Mutations in a minibinder against the repressor NsrR

The target is NsrR, a helix-turn-helix transcriptional repressor from Eubacteriales. The site combines a lysine-rich helix, the strand and loop that follow it, the N-terminus and an acidic loop. The binder has 66 residues and forms two helices. All structures and binding outcomes here are computed, and none has been measured.

Target sequence: MLITKETDYALRILRALADGKRMTTAELARVEQVPLQFAYKILKKLQKNGIIRILRGPDGGSVLATELERVTLYRLMQAMEEDSSVSSCTKPGYECQWRKAHGDAVCRAHVHLTSIQKKLDDELDAKNLREILFGE

Starting binder sequence: NNKRKLSRREALRRLRRARREFREDVREIRREARRSGKPEWGRKEIRLYYMMYVDEVAEALARYNQ

Backbone model:
């Protein structure tokens, strides 16, 4: 599945943080029906990628560290370490046995699948998260 | 799984990072628990971070064995 549970929960967490207010992990998990342990994992990844900032302590919480207008679904998927590849041959580092056996000849299937991959990636990168979550 | 396969070297690097980050998180949680006078919060938070650490280890191993 291209949009995994991890990315879906990340979208929900960012929806809850969208007004710029600080929220605890427990609050985020409750209002968005995200399992608490999963929320901790997602918030750590979001902070590592500069999307949120975590304020430590019992009175802390998480807050946006960037504007949602600057984050696309493509960028969010990368922050969750998700692979958007439509085929094995469109994955980074793929070594095609057919091409090796044919003198690195052009594989027309690869050409077409690469075109599809670009269209998918462009679509994932076309709208920012504020547009996706709120229609703005 | 929708995640890229990891080499042995990549998996080991992730395991070492996860352990280091968990140790750092525990130190910070204990400091905040002492500062705030809230030891129950500290114990609960450490338990949740330990579960996250275990999950990170399991994921790295699964992606290595992919």
């Amino acid at each position: 599945m291209l949009i995994t549970k991890e990315t879906d929960y990340a979208l929900r967490i960012l929806r809850a943080l969208a007004d710029g207010k600080r929220m605890t992990t427990a609050e985020l998990a409750r209002v968005e029906q995200v399992p608490l342990q999963f929320a901790y994992k997602i918030l750590k990844k979001l902070q590592k990628n500069g999307i949120i900032r975590i304020l430590r302590g019992p009175d802390g919480g998480s807050v946006l560290a960037t504007e949602l207008e600057r984050v696309t679904l493509y960028r969010l998927m990368q922050a969750m370490e998700e692979d958007s590849s439509v085929s094995s041959c469109t994955k980074p580092g793929y070594e095609c046995q057919w091409r090796k056996a044919h003198g690195d000849a052009v594989c027309r299937a690869h050409v077409h699948l690469t075109s599809i991959q670009k269209k998918l990636d462009d679509e994932l990168d076309a709208k920012n998260l504020r547009e996706i979550l709120f229609g703005e | 799984n929708n995640k890229r396969k990891l080499s042995r070297r990549e998996a080991l690097r992730r395991l070492r990072r996860a352990r280091r980050e968990f140790r750092e998180d525990v130190r910070e949680i204990r400091r905040e628990a002492r500062r705030s006078g809230k030891p129950e919060w500290g114990r609960k938070e450490i338990r949740l971070y330990y579960m996250m650490y275990v999950d990170e280890v399991a994921e790295a191993l699964a992606r290595y064995n992919q």

Each mutant is made from, and compared with, the parent, meaning the best design at that point. All mutations are in the binder.

(1) In p.Glu28Arg + p.Ser36Thr, both sites lie in helix 1, where Glu28 forms a salt bridge with target Arg56 and Ser36 rests against target Pro58. Modelling suggests much poorer binding. No reliable bound arrangement emerges, so new contacts cannot be described. Placing arginine opposite target Arg56 plausibly turns attraction into repulsion, although the threonine may also contribute.

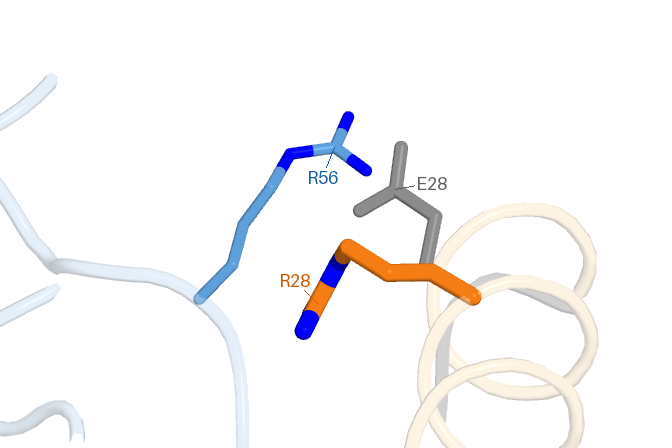
Close-up of p.Glu28Arg with target Arg56, showing the old side chain in gray, the new one in orange and target residues in blue. In every panel, a dashed line is a polar contact in that particular model; the text goes by what most predictions agree on, which may be fewer bonds.

(2) The mutant p.Arg17Glu + p.Glu21Asp + p.Met51Leu alters both helices. Arg17 sits near the like-charged target Lys48, Glu21 pairs with target Lys44 and Lys48, and Met51 contacts target Gln37. The combination probably leaves the binder holding more tightly, as predicted relative to the start, and becomes the parent. Glu17 only grazes target Lys48, Asp21 keeps the bridge to target Lys44, and Leu51 retains the methionine's contact. Relief of charge repulsion is a plausible cause, but no mutation is tested alone.

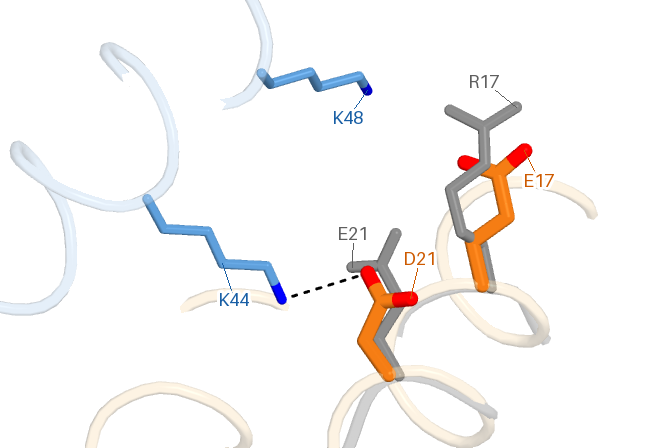
Close-up of p.Glu21Asp and p.Arg17Glu with target Lys44 and Lys48.

(3) In p.Arg4Lys + p.Arg63Met, Arg4 of the N-terminal loop lies against target Asp83, and Arg63 of helix 2 bridges to target Glu81. Predicted affinity falls sharply. Lys4 only brushes target Glu81 and Asp83, while Met63 makes no lasting contact. Together the changes seem to release the target's acidic loop, whose charge methionine cannot complement.

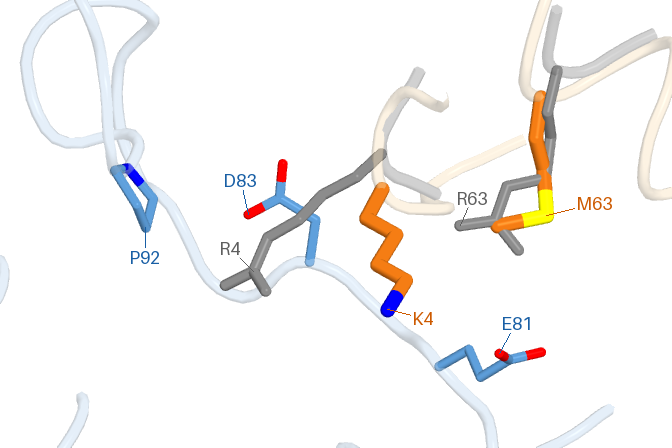
Close-up of p.Arg4Lys and p.Arg63Met with target Glu81, Asp83 and Pro92.

(4) The pair p.Asp21Gln + p.Glu59Trp replaces two acids. Asp21 bridges to target Lys44, and Glu59 bridges to target Lys41 while lying near the like-charged target Glu6. Grafting the pair onto the parent greatly loosens its predicted grip. The model finds no dependable placement for this mutant. Loss of charge pairing with the target lysines could explain this, as could the bulk of tryptophan.

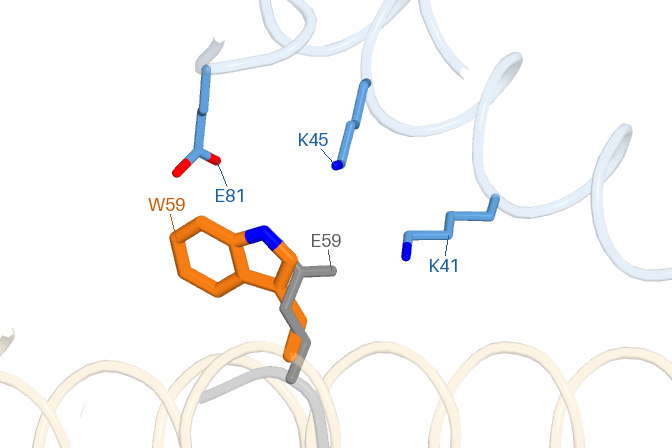
Close-up of p.Glu59Trp, laid onto the parent's pose, with target Lys41, Lys45 and Glu81.

(5) In p.Arg14Lys + p.Leu48Met, Arg14 of helix 1 pairs with target Glu81, and Leu48 of helix 2 nestles against target Leu36 and Tyr40. The pair is predicted to benefit binding and is carried forward. Lys14 preserves the salt bridge, while Met48 keeps the leucine's contacts and also reaches target Gln37. The longer, flexible methionine may fit this patch more closely, though its effect is not separated from the lysine's.

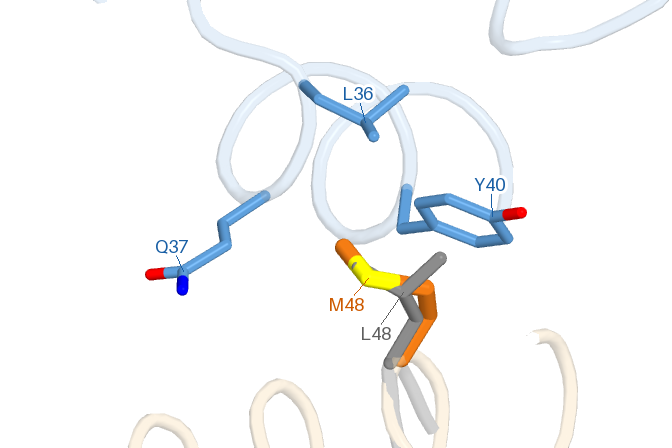
Close-up of p.Leu48Met with target Leu36, Gln37 and Tyr40.

(6) In p.Asp25Glu + p.Lys44Arg, Asp25 of helix 1 bridges to target Arg56, whereas the binder's Lys44 has no regular partner on the target. The calculation suggests essentially unchanged binding, and the parent stays. Glu25 keeps the bridge and Arg44 remains unengaged. Target Arg56 loses its bridge to binder Glu28 and its hydrogen bond to binder Tyr49, apparently at little net cost.

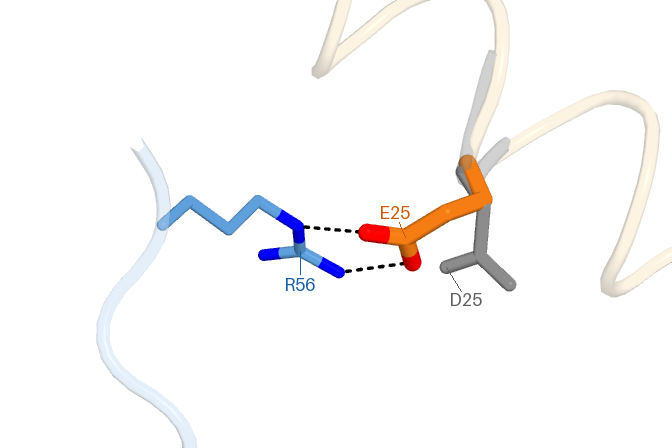
Close-up of p.Asp25Glu with target Arg56.

(7) The mutant p.Met48Pro + p.Leu51Met changes helix 2, where Met48 touches target Leu36, Gln37 and Tyr40, and Leu51 touches target Gln37. The binder is expected to hold less tightly. Met51 retains its contact. Pro48 keeps target Tyr40 and makes a backbone hydrogen bond to target Gln37, but no longer reaches target Leu36. Proline probably covers the patch poorly and may distort the helix.

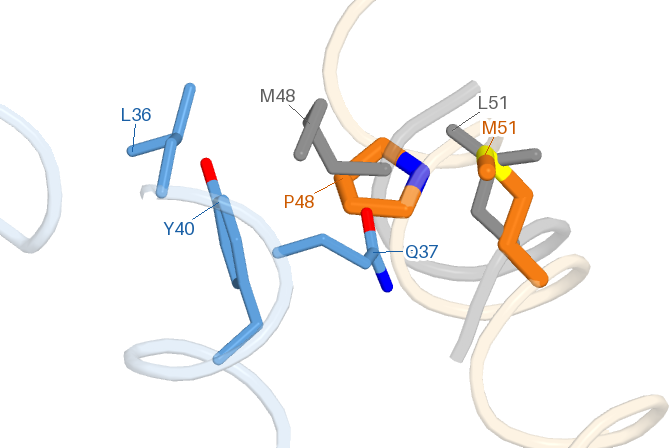
Close-up of p.Met48Pro and p.Leu51Met with target Leu36, Gln37 and Tyr40.

(8) In p.Lys3Leu + p.Asn65Leu, Asn65 makes no persistent target contact. Lys3, in the N-terminal loop, bridges to target Glu6, hydrogen-bonds to the backbone of target Met80, touches target Glu81 and lies near target Lys45. Predicted affinity stays about as it is, and the parent is kept. Leu3 touches only target Glu82, and Leu65 stays clear. Relief of repulsion from target Lys45, with a new backbone hydrogen bond between binder Arg4 and target Glu81, may offset the losses.

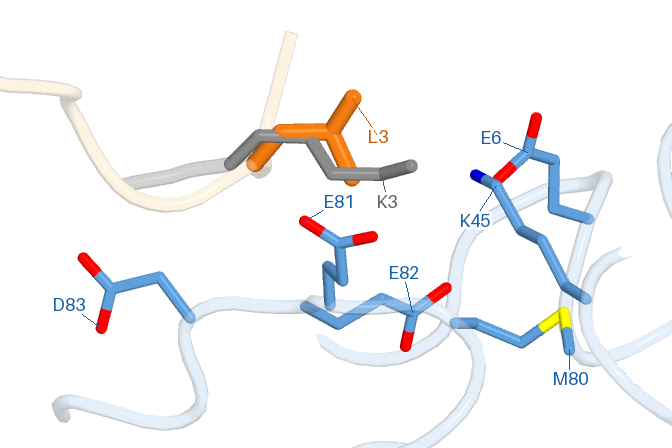
Close-up of p.Lys3Leu with target Glu6, Lys45, Met80, Glu81 and Glu82.

(9) In p.Asp21Glu + p.Met48Pro, Asp21 pairs with target Lys44, and Met48 covers target Leu36, Gln37 and Tyr40. Adding these to the parent loosens its modelled grip. Glu21 bridges to both target Lys44 and Lys48, but Pro48 again misses target Leu36, and binder Asn2 loses its hydrogen bonds to target Asp83. Proline, shared with mutant 7, is the likelier cause.

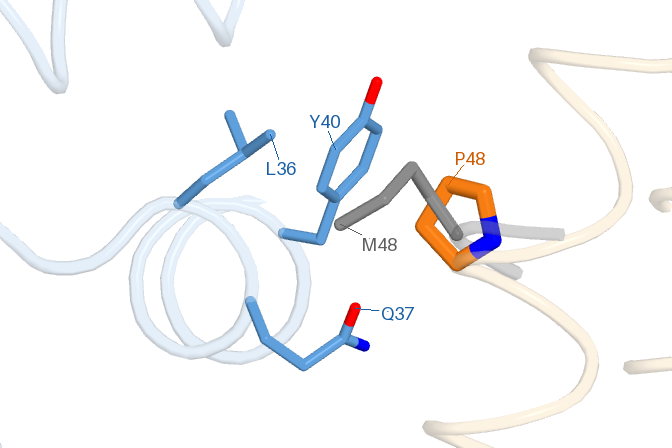
Close-up of p.Met48Pro with target Leu36, Gln37 and Tyr40.

(10) In p.Glu17Met + p.Tyr49Phe, Glu17 bridges to target Lys48 in the current parent, while Tyr49 of helix 2 lies against target Tyr40 and Arg56 and hydrogen-bonds to the latter. The pair is predicted to be detrimental to binding. Met17 makes no sustained contact, and Phe49 keeps only target Tyr40. The missing hydroxyl, the missing charge or both may account for the decline.

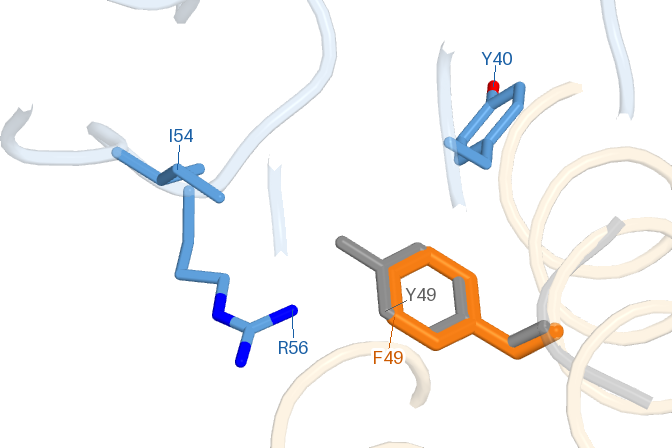
Close-up of p.Tyr49Phe with target Tyr40, Ile54 and Arg56.

(11) The mutant p.Asp21Tyr + p.Tyr49Trp replaces Asp21, a partner of target Lys44, and Tyr49, which contacts target Tyr40 and Arg56. Modelling points to far poorer binding. Trp49 spreads over target Tyr40, Lys44, Ile54 and Arg56 but lacks the hydrogen bond. Target Lys44 touches Tyr21 and gains a bridge to binder Asp25, yet loses those from binder positions 21 and 56. Added aromatic surface seems a poor substitute for these polar interactions.

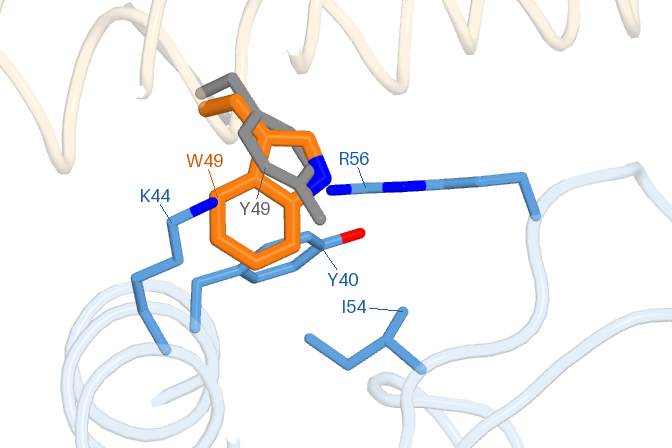
Close-up of p.Tyr49Trp with target Tyr40, Lys44, Ile54 and Arg56.

(12) In p.Glu32Ala + p.Leu51Met, Glu32 of helix 1 leans on target Arg56 and Gly57, and Leu51 on target Gln37. The binder is expected to hold about as tightly, so neither change is adopted. Ala32 touches only target Arg56, and Met51 still meets target Gln37. Glu32 forms no salt bridge in the parent, which may explain why its charge is dispensable.

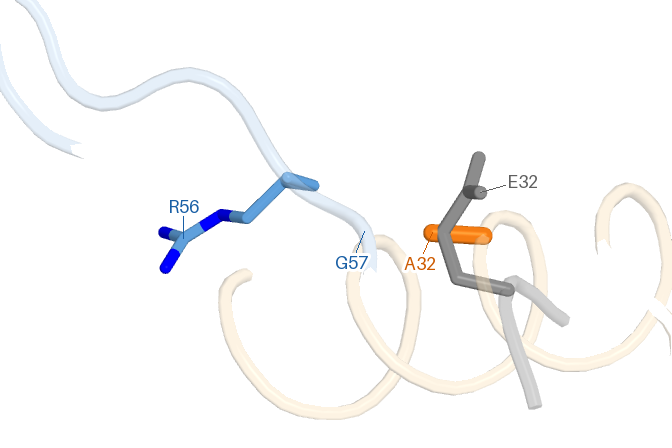
Close-up of p.Glu32Ala with target Arg56 and Gly57.

(13) The mutant p.Glu32Ala + p.Met52Val shortens Glu32, beside target Arg56 and Gly57, and Met52 of helix 2, which contacts target Tyr40, Lys41 and Lys44. Predicted affinity improves, and this becomes the parent. Ala32 keeps target Arg56, Val52 keeps target Tyr40 and Lys41, and binder Asp55 now also rests against target Lys41. The compact valine may let the helices settle together. Mutant 12 hints that alanine is not the main contributor, but valine is never tested alone.

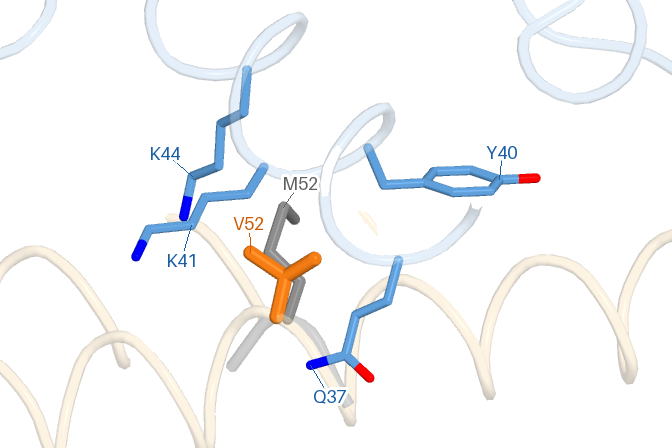
Close-up of p.Met52Val with target Gln37, Tyr40, Lys41 and Lys44.

(14) In p.Asp25Glu + p.Ile29Val, both in helix 1, Asp25 bridges to target Arg56 and Ile29 just skims it. Introducing them leaves the modelled grip about the same, and the parent stands. Glu25 switches to target Lys44, while Val29 has no consistent contact. Exchanging one basic partner for another appears to be an even trade.

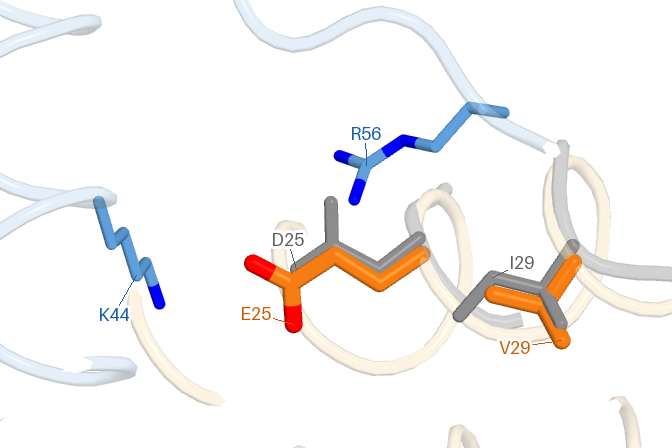
Close-up of p.Asp25Glu and p.Ile29Val with target Lys44 and Arg56.

(15) The mutant p.Lys3Tyr + p.Glu17Trp + p.Asp55Tyr replaces residues that bridge to target Glu6, Lys48 and Lys41, respectively. The set is expected to harm binding. Tyr3 hydrogen-bonds to target Glu6 and touches target Glu82, but Trp17 scarcely reaches target Lys48, and Tyr55 only grazes target Gln37. Lost charge pairing is a likely reason. Since mutant 8 tolerates removal of Lys3, the other positions may matter more.

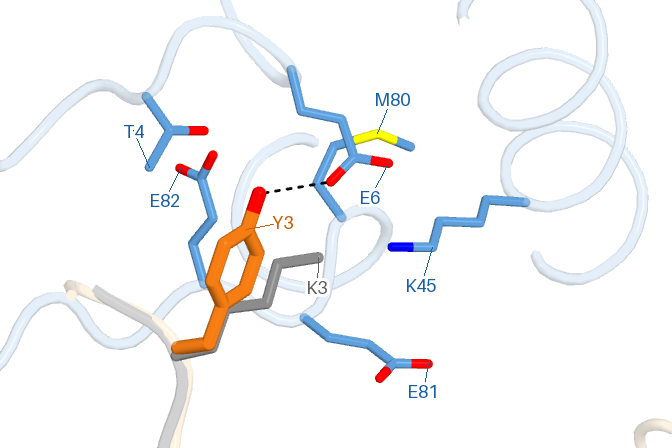
Close-up of p.Lys3Tyr with target Thr4, Glu6, Lys45, Met80, Glu81 and Glu82.

(16) In p.Glu45Leu + p.Met48Asn, both in helix 2, Glu45 touches and hydrogen-bonds to target Tyr40, while Met48 spans target Leu36, Gln37 and Tyr40. The calculation suggests much weaker binding. Leu45 keeps the contact without the hydrogen bond. Asn48 supplies a hydrogen bond to the same tyrosine but abandons target Leu36 and Gln37. As with proline, reduced hydrophobic coverage may be responsible, though the loss of Glu45 could add to it.

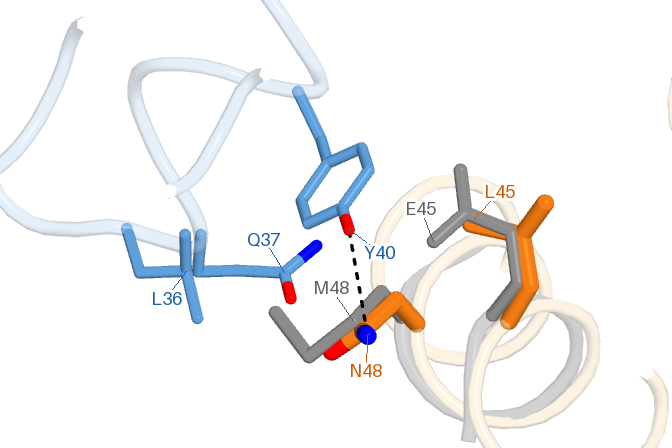
Close-up of p.Met48Asn and p.Glu45Leu with target Leu36, Gln37 and Tyr40.

(17) In p.Lys14Ser + p.Glu17Asn, the original helix 1 residues bridge to target Glu81 and Lys48, respectively. The binder is predicted to hold roughly as tightly, and the parent remains. Ser14 loses contact, and Asn17 is only marginally in touch with target Lys48. These bridges evidently add little in the model, suggesting that any benefit at position 17 in mutant 2 comes from removing arginine.

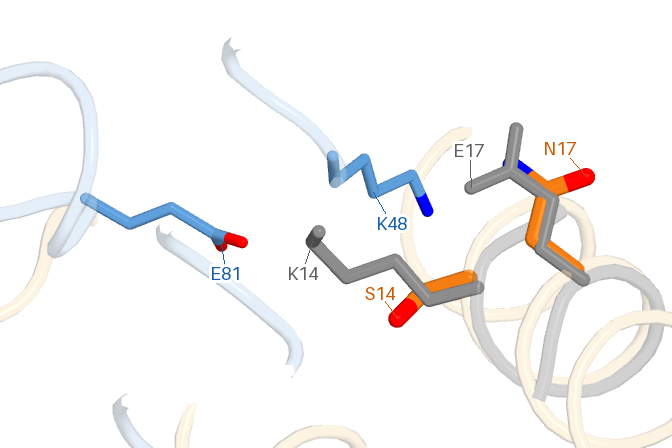
Close-up of p.Glu17Asn and p.Lys14Ser with target Lys48 and Glu81.

(18) In p.Leu51Phe + p.Glu56Ala, both in helix 2, Leu51 contacts target Gln37 and makes a backbone hydrogen bond to it, and Glu56 bridges to target Lys44. Computed affinity is left much as it is, and the pair is not retained. Phe51 keeps the contact but not the hydrogen bond, and Ala56 disengages. Binder Asp21 also loses target Lys44, but new bridges from binder Asp25 to that lysine and from binder Glu59 to target Lys45 may compensate.

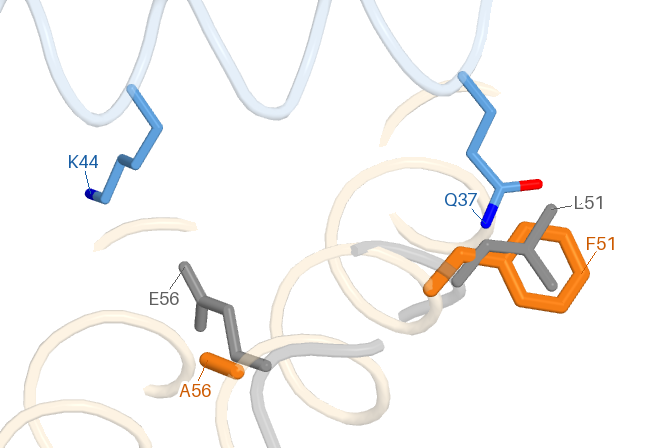
Close-up of p.Leu51Phe and p.Glu56Ala with target Gln37 and Lys44.

(19) In p.Arg9Ala + p.Glu10Gln + p.Asp25Glu, all in helix 1, only Asp25 has a steady partner, target Arg56. Grafting these onto the parent leaves its predicted grip largely unchanged, and they are not kept. Ala9 and Gln10 remain uninvolved, and Glu25 again pairs with target Lys44. Either acid seems to serve at position 25.

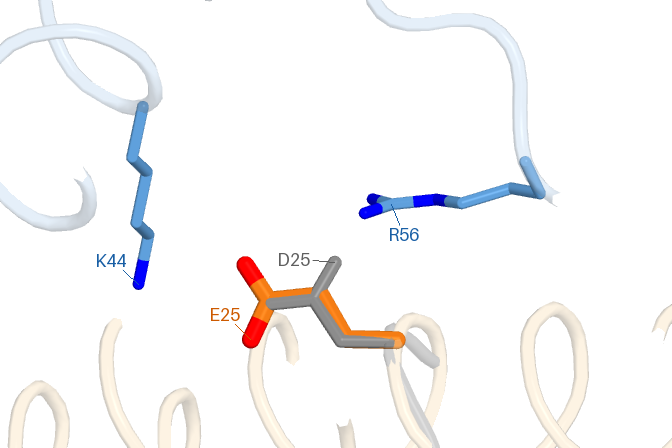
Close-up of p.Asp25Glu with target Lys44 and Arg56.

The best design overall is mutant 13, which is predicted to bind far better than the start, with a confidently modelled interface. It carries p.Arg14Lys + p.Arg17Glu + p.Glu21Asp + p.Glu32Ala + p.Leu48Met + p.Met51Leu + p.Met52Val.

Final binder sequence: NNKRKLSRREALRKLREARRDFREDVREIRRAARRSGKPEWGRKEIRMYYLVYVDEVAEALARYNQ

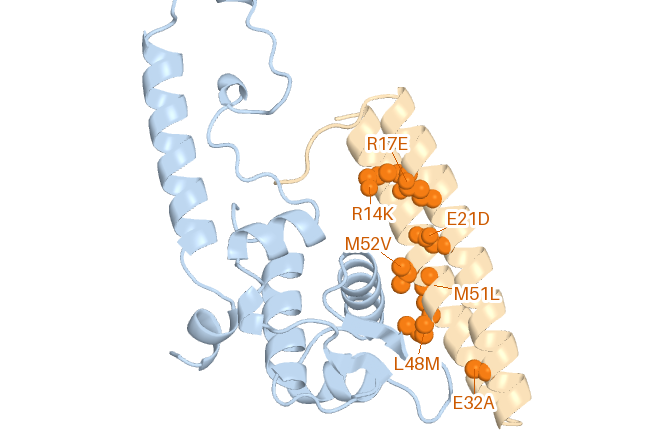
The whole final complex, with the target in pale blue, the binder in pale orange and side chains that differ from the start as orange spheres.

The predictions favor a hydrophobic center on helix 2, surrounded by complementary charges, although most evidence comes from combined mutations. The center has methionine at binder position 48, covering target Leu36, Gln37 and Tyr40, and a compact valine at 52. Binder Glu45 and Tyr49 add hydrogen bonds to target Tyr40 and Arg56. Around it, acids at binder positions 21, 25, 28, 55 and 59 meet target Lys41, Lys44, Lys48 and Arg56, while binder Arg63 and the N-terminal loop, with Arg4 retained, engage the target's acidic loop. Binder positions 3, 14, 32, 51 and 56 appear more forgiving, and position 17 accepts glutamate or asparagine.

The predictions disfavor positive charge at binder positions 17 and 28, proline or asparagine at 48, phenylalanine or tryptophan at 49, and aromatic residues in place of the acids that face the target's lysines.